A binder for this coiled coil domain-containing protein from Desulfuromonadia has to grip a helical surface crowded with charge. Lysines and arginines are interspersed with acidic residues, and the nonpolar side chains lie in small patches among them. Covering such a surface means taking water away from charged groups, a cost that packing and polar interactions have to repay.

The target sequence is: MDRKEAYREKLDAQLKELKAKIDQLENRVSSLSADAKAELVKDIHDLRKRKMIVREKWNELQKAGGEAWDAMREGVEKATAELKESLEKVISRFK

The starting design, a minibinder of 87 residues, is: GEEEIKKMSAEELIDYINSPEMQEALNQPPDTPESQARFLKYRKYAKIILALLRIKLKEHKGDPELNARLNEALMDNDLGYTLPPPQ

Predicted complex (target, then binder):
């Protein structure tokens, strides 16, 4: 397995873990008050936008070769960390 | 509805998840009770469709063109989706 594919699999595992946590929150939607539903909907909408940023940066990383690939990887990692941080805030709000 | 989605072909699922109706509901700012309710309804449908697309991806492993379309639909619409393979 080459270095780029190993990195993709690491990111995929992280994104799948985040998705599982979001799915758990969404399974609770029917039991939430109207206000809590409104907040969760806004949170999920924001998380979808943040995930699209991760995908966009991944697509840009794939166009980069050689040494540029390593430099652009930091952008992907930052966007992924921000998505994870946003999700953790959402989860803490509904505990 | 949900039962109708379960009967759809791979191509029909791709078309529905990418349809203007679906995309408008999911991308509209959820700032009114109506837009929030619409988001929740179509988010539920989208989750069912995305799960089915993953099943179709496995079923159509021998069809590279359809597999590419299935992967693209998943990448565009799913939060925890597999990233495209590196070049």
């Amino acid at each position: 397995m080459d270095r780029k594919e190993a990195y993709r699999e690491k990111l995929d595992a992280q994104l799948k873990e985040l998705k599982a946590k979001i799915d758990q929150l969404e399974n609770r939607v029917s039991s939430l008050s109207a206000d809590a539903k409104a907040e969760l909907v806004k949170d999920i909408h924001d998380l979808r936008k943040r995930k699209m940023i991760v995908r966009e940066k991944w697509n840009e990383l794939q166009k980069a070769g050689g040494e540029a690939w390593d430099a652009m990887r930091e952008g992907v990692e930052k966007a992924t960390a921000e998505l994870k941080e946003s999700l953790e805030k959402v989860i803490s709000r509904f505990k | 509805g949900e039962e109708e989605i379960k009967k759809m072909s791979a191509e029909e699922l791709i078309d529905y998840i990418n349809s203007p109706e679906m995309q408008e509901a999911l991308n509209q700012p959820p700032d009114t009770p109506e837009s929030q309710a619409r988001f929740l309804k179509y988010r539920k449908y989208a989750k069912i469709i995305l799960a089915l697309l993953r099943i179709k991806l496995k079923e159509h492993k021998g069809d590279p063109e359809l597999n590419a379309r299935l992967n693209e639909a998943l990448m565009d619409n799913d939060l925890g989706y597999t990233l495209p393979p590196p070049q």

All structures and binding effects described here are computational predictions, not experimental results.

In the starting model, binder residues L26, N27, P30, Q36, F39 and L40, on helices 3 and 4 and the loop between them, gather around target V41, H45 and R48. Further along helix 4, R43 and K47 pair with target E26. Helix 5 meets target K51 and R55, and the binder's tail runs on toward target D12 and W58. Each variant is built on the best design so far, called the baseline, and is compared with it.

The replacement D76N, in helix 5, makes the modelled interaction stronger. The aspartate forms a salt bridge with target R55, whereas the neutral asparagine only grazes target M52. Nearby, binder N77 gains a backbone hydrogen bond with target K51, and binder L79 comes to rest against target K19. An exposed salt bridge can be worth little in water, so a better fit of the neighbouring residues may outweigh its loss. D76N enters the baseline.

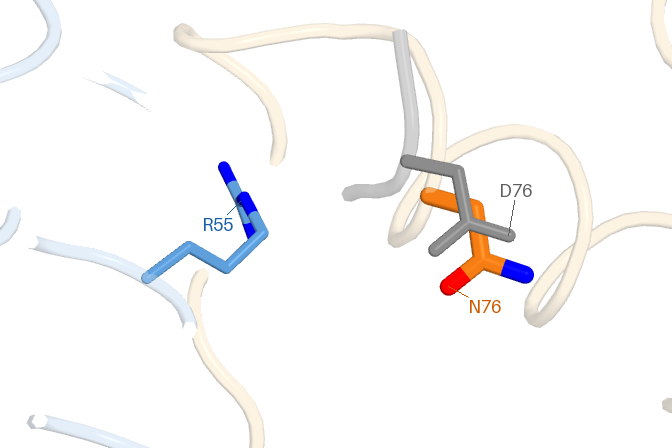
D76N is shown near target R55, with the old side chain in gray, the new one in orange and the target residue in blue. Each close-up shows one of several predicted models, with close polar atoms joined by dashes; a bond that most other predictions lack is treated as absent in the text.

With N27D+P29T, computed binding goes down sharply. Binder position 27 keeps its backbone hydrogen bond to target H45, and position 29 still just brushes that histidine. The binder as a whole shifts, however, and its F39 and R43 no longer lie against target R48. Either the new charge or the loss of a loop-stiffening proline could be responsible, and this variant cannot separate them. Neither replacement is kept.

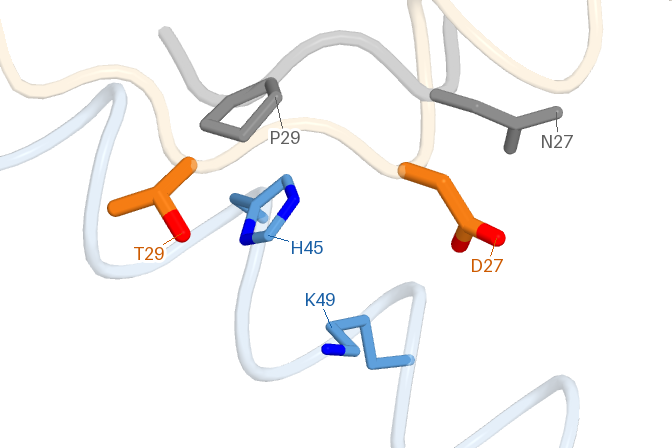
N27D+P29T is shown with target H45 and K49.

Computed binding goes up with R43N, in helix 4. The arginine forms a salt bridge with target E26, but also holds its positive charge close to target R48. The shorter, uncharged asparagine hydrogen-bonds to E26, plausibly keeping a useful partner while shedding the repulsion. Binder N27 also gains a hydrogen bond to target R48 and binder L79 reaches target V54, although the bond from binder N77 to target K51 disappears. The baseline now carries D76N+R43N.

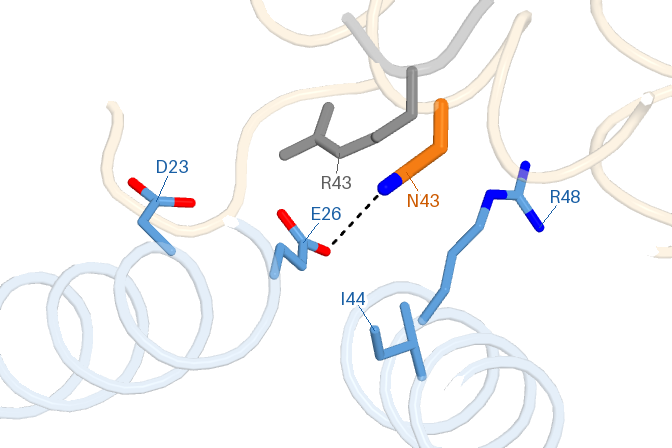
R43N appears among target D23, E26, I44 and R48.

At the same position, N43D gives a weaker modelled interaction. Aspartate has nearly the shape of asparagine, but the hydrogen bond to target E26 gives way to a close approach of negative charges, the likely source of the penalty. Binder L79 also loses touch with target V54, and new tail contacts with target R8, L15 and W58 do not make up the difference. N43 stays.

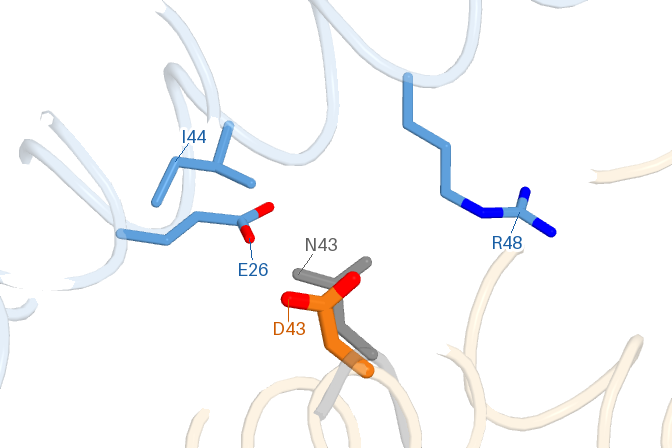
N43D is drawn with target E26, I44 and R48.

L79F, in the loop after helix 5, leaves computed binding about where it is. Leucine already nestles among target L15, K19, K51 and V54. Phenylalanine keeps these partners and extends to the target's L83, while binder M75 picks up target N59. The site seems to have room for a ring, but the added contact brings no clear benefit, and the baseline keeps leucine.

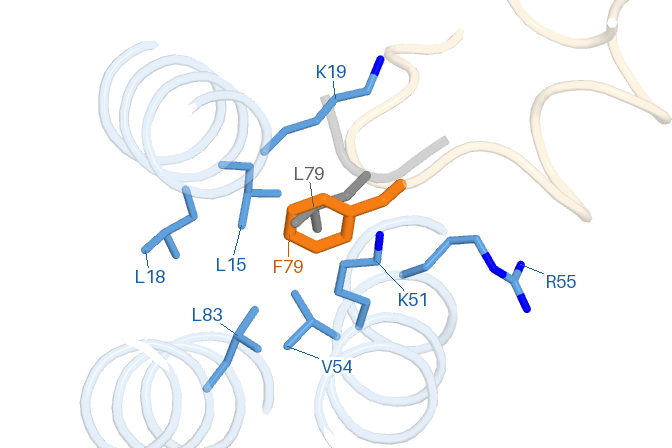
L79F is surrounded by target residues including L15, K19, K51, V54 and L83.

The modelled interaction is essentially unchanged by P85I, near the end of the tail. Proline skims target E5 and R8, and isoleucine leans more fully on E5. A nonpolar side chain probably has little to gain against a charged glutamate, and the replacement is set aside.

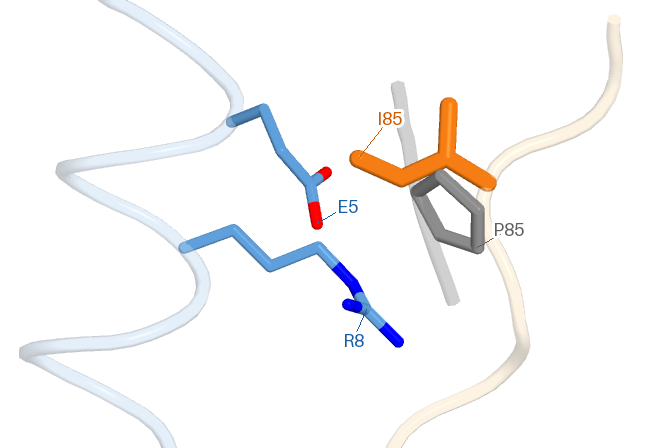
P85I is shown beside target E5 and R8.

L26S, in helix 3, makes the modelled interaction much weaker. The backbone hydrogen bond to target H45 survives, but serine does not reproduce the leucine's packing against target R48, and binder N27 loses its hydrogen bond to that arginine too. Despite its charge, arginine offers a hydrocarbon stem and a flat face for nonpolar contact. Leucine may both cover that surface and steady R48 for its polar partner. L26 remains.

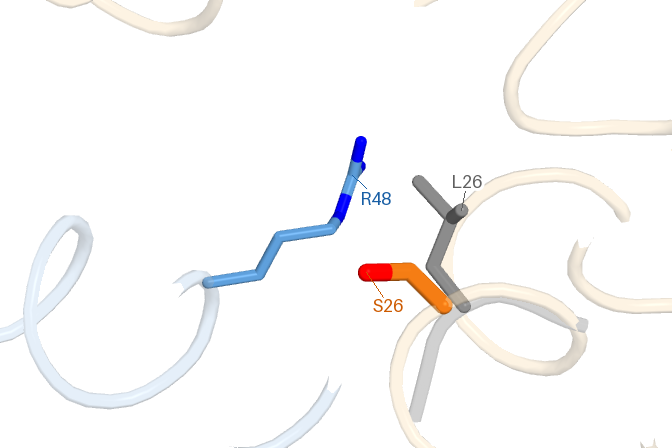
L26S is shown next to target R48.

With P86D, computed binding holds roughly level. The proline makes only glancing contact with target R8, and the aspartate makes equally faint contact with target Q62. No salt bridge appears, which suggests that adding an acid near a basic surface achieves little unless it is held beside a partner. The baseline is unchanged.

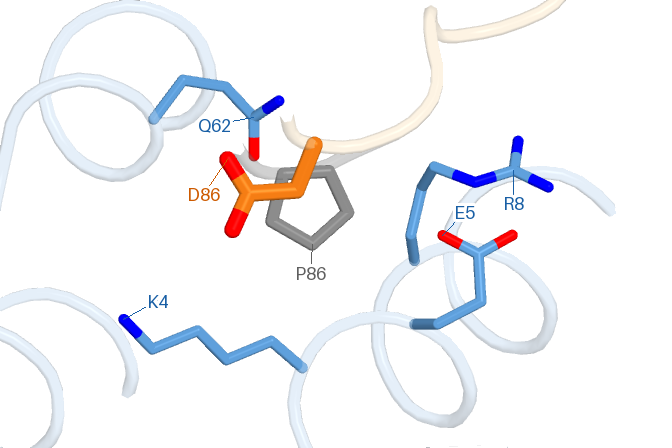
P86D is drawn with target K4, E5, R8 and Q62.

N43K sends computed binding steeply down. Asparagine hydrogen-bonds to target E26, but with lysine the binder cannot be placed reliably on the target, so there are no new contacts to interpret. Renewed repulsion from target R48 is a reasonable guess, though it does not explain why lysine upsets a pose that arginine allows. Neutral N43, which outperforms all the charged residues tried here, is retained.

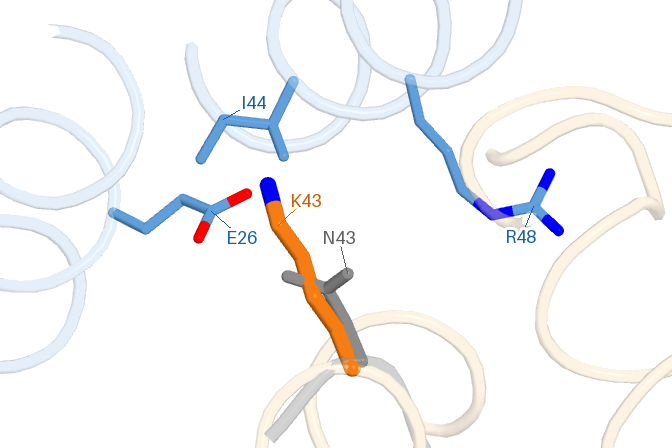
N43K is laid onto the baseline's pose, with target E26, I44 and R48.

The variant I48E+G80D makes little difference to the modelled interaction. Binder position 48, in helix 4, has no lasting contact with the target as either residue. In the loop, D80 settles against target K16 and K19, which the glycine hardly reaches. The charges look complementary, but the cost of dehydrating them may cancel the attraction, or the two replacements may offset each other. Neither is carried forward.

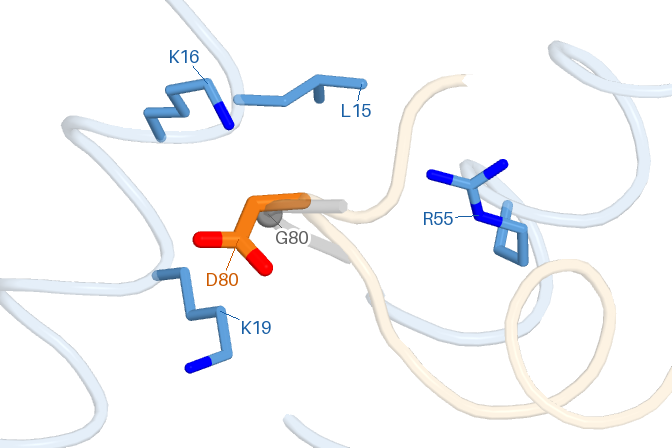
G80D is shown with target L15, K16, K19 and R55.

For L79S+T82R, computed binding stays about the same. Serine gives up the leucine's contacts with target L15, K19 and V54, but hydrogen-bonds to target K51 and makes a backbone bond with target R55. Binder position 82 remains at the fringe of the interface. The tail gains contacts with target L15, R55 and W58, while binder N27 loses its bond to target R48. The loop appears able to trade one set of interactions for another, and the baseline stands.

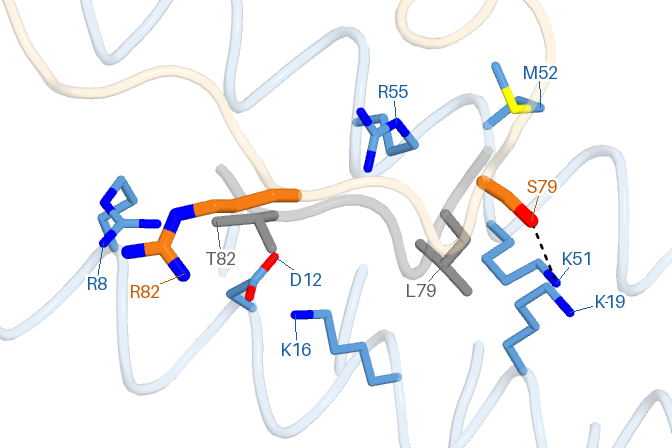
L79S+T82R appears with target residues including D12, K19, K51 and R55.

L26Y weakens the modelled interaction. Like leucine, tyrosine rests against target R48 and keeps the backbone bond to target H45, but neighbouring binder N27 loses its hydrogen bonds to both. The bulkier ring probably disturbs the local fit. The penalty is smaller than with serine, consistent with the retained packing having some value, and leucine stays.

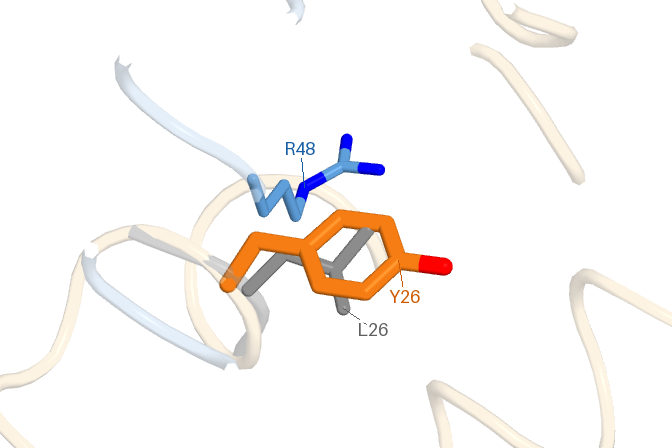
L26Y is drawn beside target R48.

Computed binding goes far down with F39H, in helix 4. Phenylalanine lies across target I44, H45 and R48, whereas the histidine variant yields no dependable bound arrangement. Histidine is also aromatic, but it is smaller and more polar, so the patch likely needs a substantial nonpolar surface. F39 is kept.

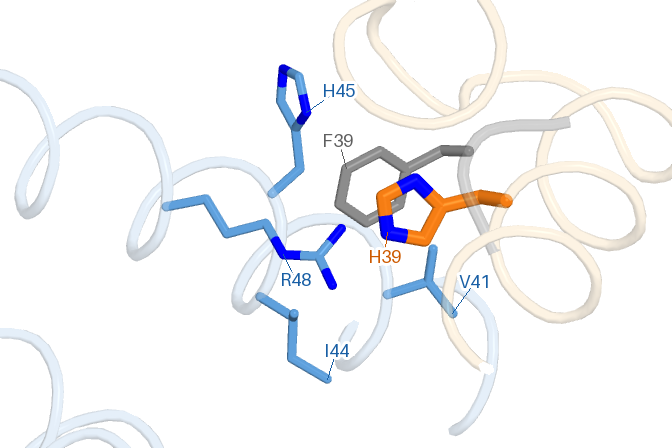
F39H is shown among target V41, I44, H45 and R48.

The combination L26Y+K47Q leaves the modelled interaction much weaker. With tyrosine present, binder N27 again loses its bonds to target H45 and R48. In addition, the salt bridges from binder K47 to target D23 and E26 are reduced to a hydrogen bond between glutamine and E26. Because the drop exceeds that of L26Y alone, the lysine's charge seems to matter, at least in this background. Both replacements are discarded.

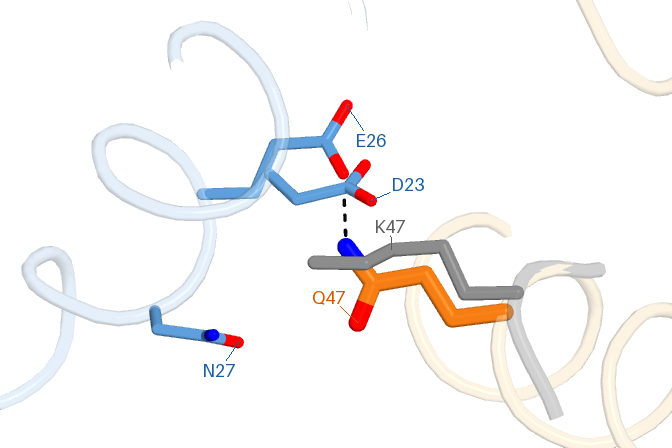
K47Q is shown with target D23, E26 and N27.

P85K has no appreciable effect on computed binding. Where proline scarcely meets target E5 and R8, lysine lies along E5 and forms a salt bridge with it. Since isoleucine also makes no difference here, this end of the tail may be too exposed or mobile for a local contact to count. Proline stays in the baseline.

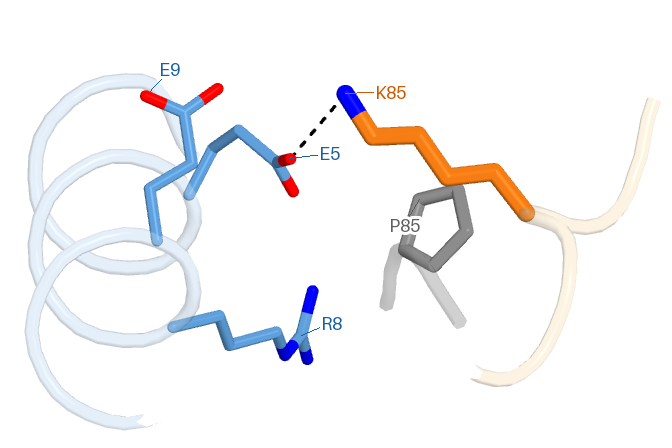
P85K is drawn near target E5, R8 and E9.

With K58E+N71Q, the modelled interaction gets stronger. Neither binder position, 58 in helix 4 or 71 in helix 5, holds a persistent contact with the target before or after. The only gain is between binder L83 and target Q62, so the contacts do not really explain the result. A more negative binder might suit this largely basic site, but neither replacement can be credited alone. Both join the baseline.

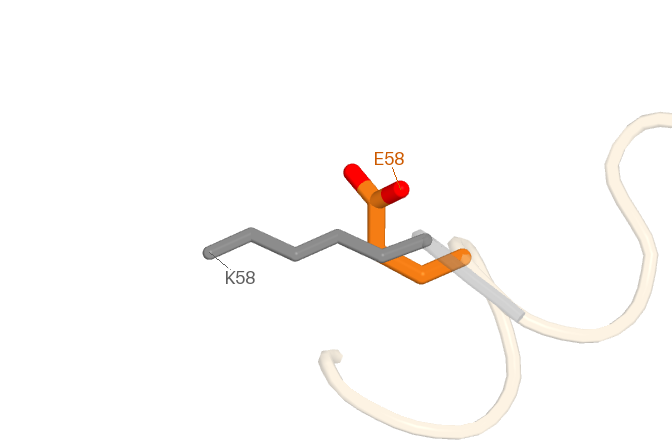
K58E is shown with no target residue close enough to be drawn.

L83P leaves the modelled interaction about as strong as before. The binder's leucine lies against target W58, N59 and Q62, while proline finds no consistent partner. Losing this packing at so little cost suggests that it contributes less than its appearance implies. The replacement is not adopted.

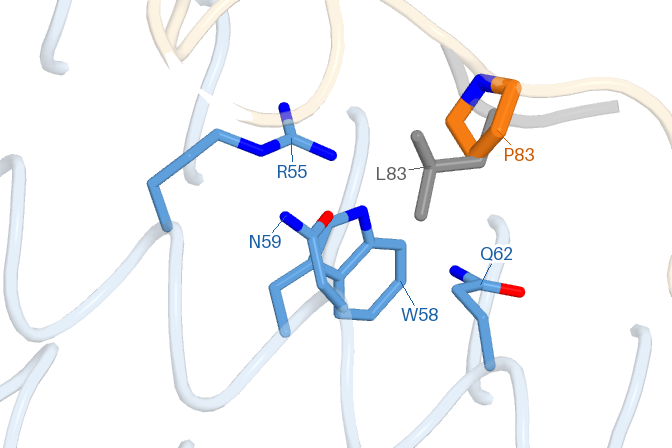
L83P is shown with target R55, W58, N59 and Q62.

The best design overall carries R43N+K58E+N71Q+D76N. Its computed binding is far stronger than that of the starting design, and its interface is predicted with confidence.

Its sequence is: GEEEIKKMSAEELIDYINSPEMQEALNQPPDTPESQARFLKYNKYAKIILALLRIKLEEHKGDPELNARLQEALMNNDLGYTLPPPQ

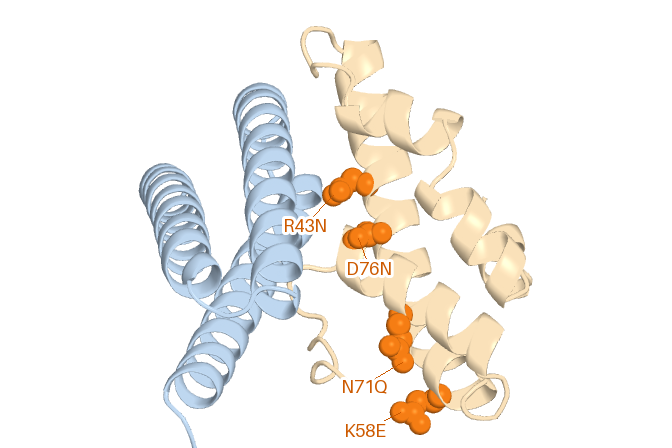
The whole final complex is shown with the target in pale blue, the binder in pale orange and the side chains that differ from the start as orange spheres.

The predictions favor a binder anchored around target I44, H45 and R48. That patch prefers phenylalanine at binder position 39 and leucine at 26, with binder N27 placed to hydrogen-bond to target H45 and R48. Binder P30, Q36 and L40 cover the adjoining surface around target V41, although no variant tests them. Near target E26, the preferred chemistry depends on the neighbours: a neutral amide at binder position 43, which is also close to target R48, and a positive lysine at 47, which can also reach target D23. Asparagine is favored over aspartate at binder position 76, and E58 with Q71 is favored as a pair.

The changes to avoid, according to the models, are a charge at binder position 43, a small polar or oversized residue at 26, a polar ring at 39, the pair N27D+P29T, and probably loss of the charge at 47. From position 79 onward, the binder tolerates every replacement tried but gains from none, so an extra contact there is a poor guide to predicted affinity.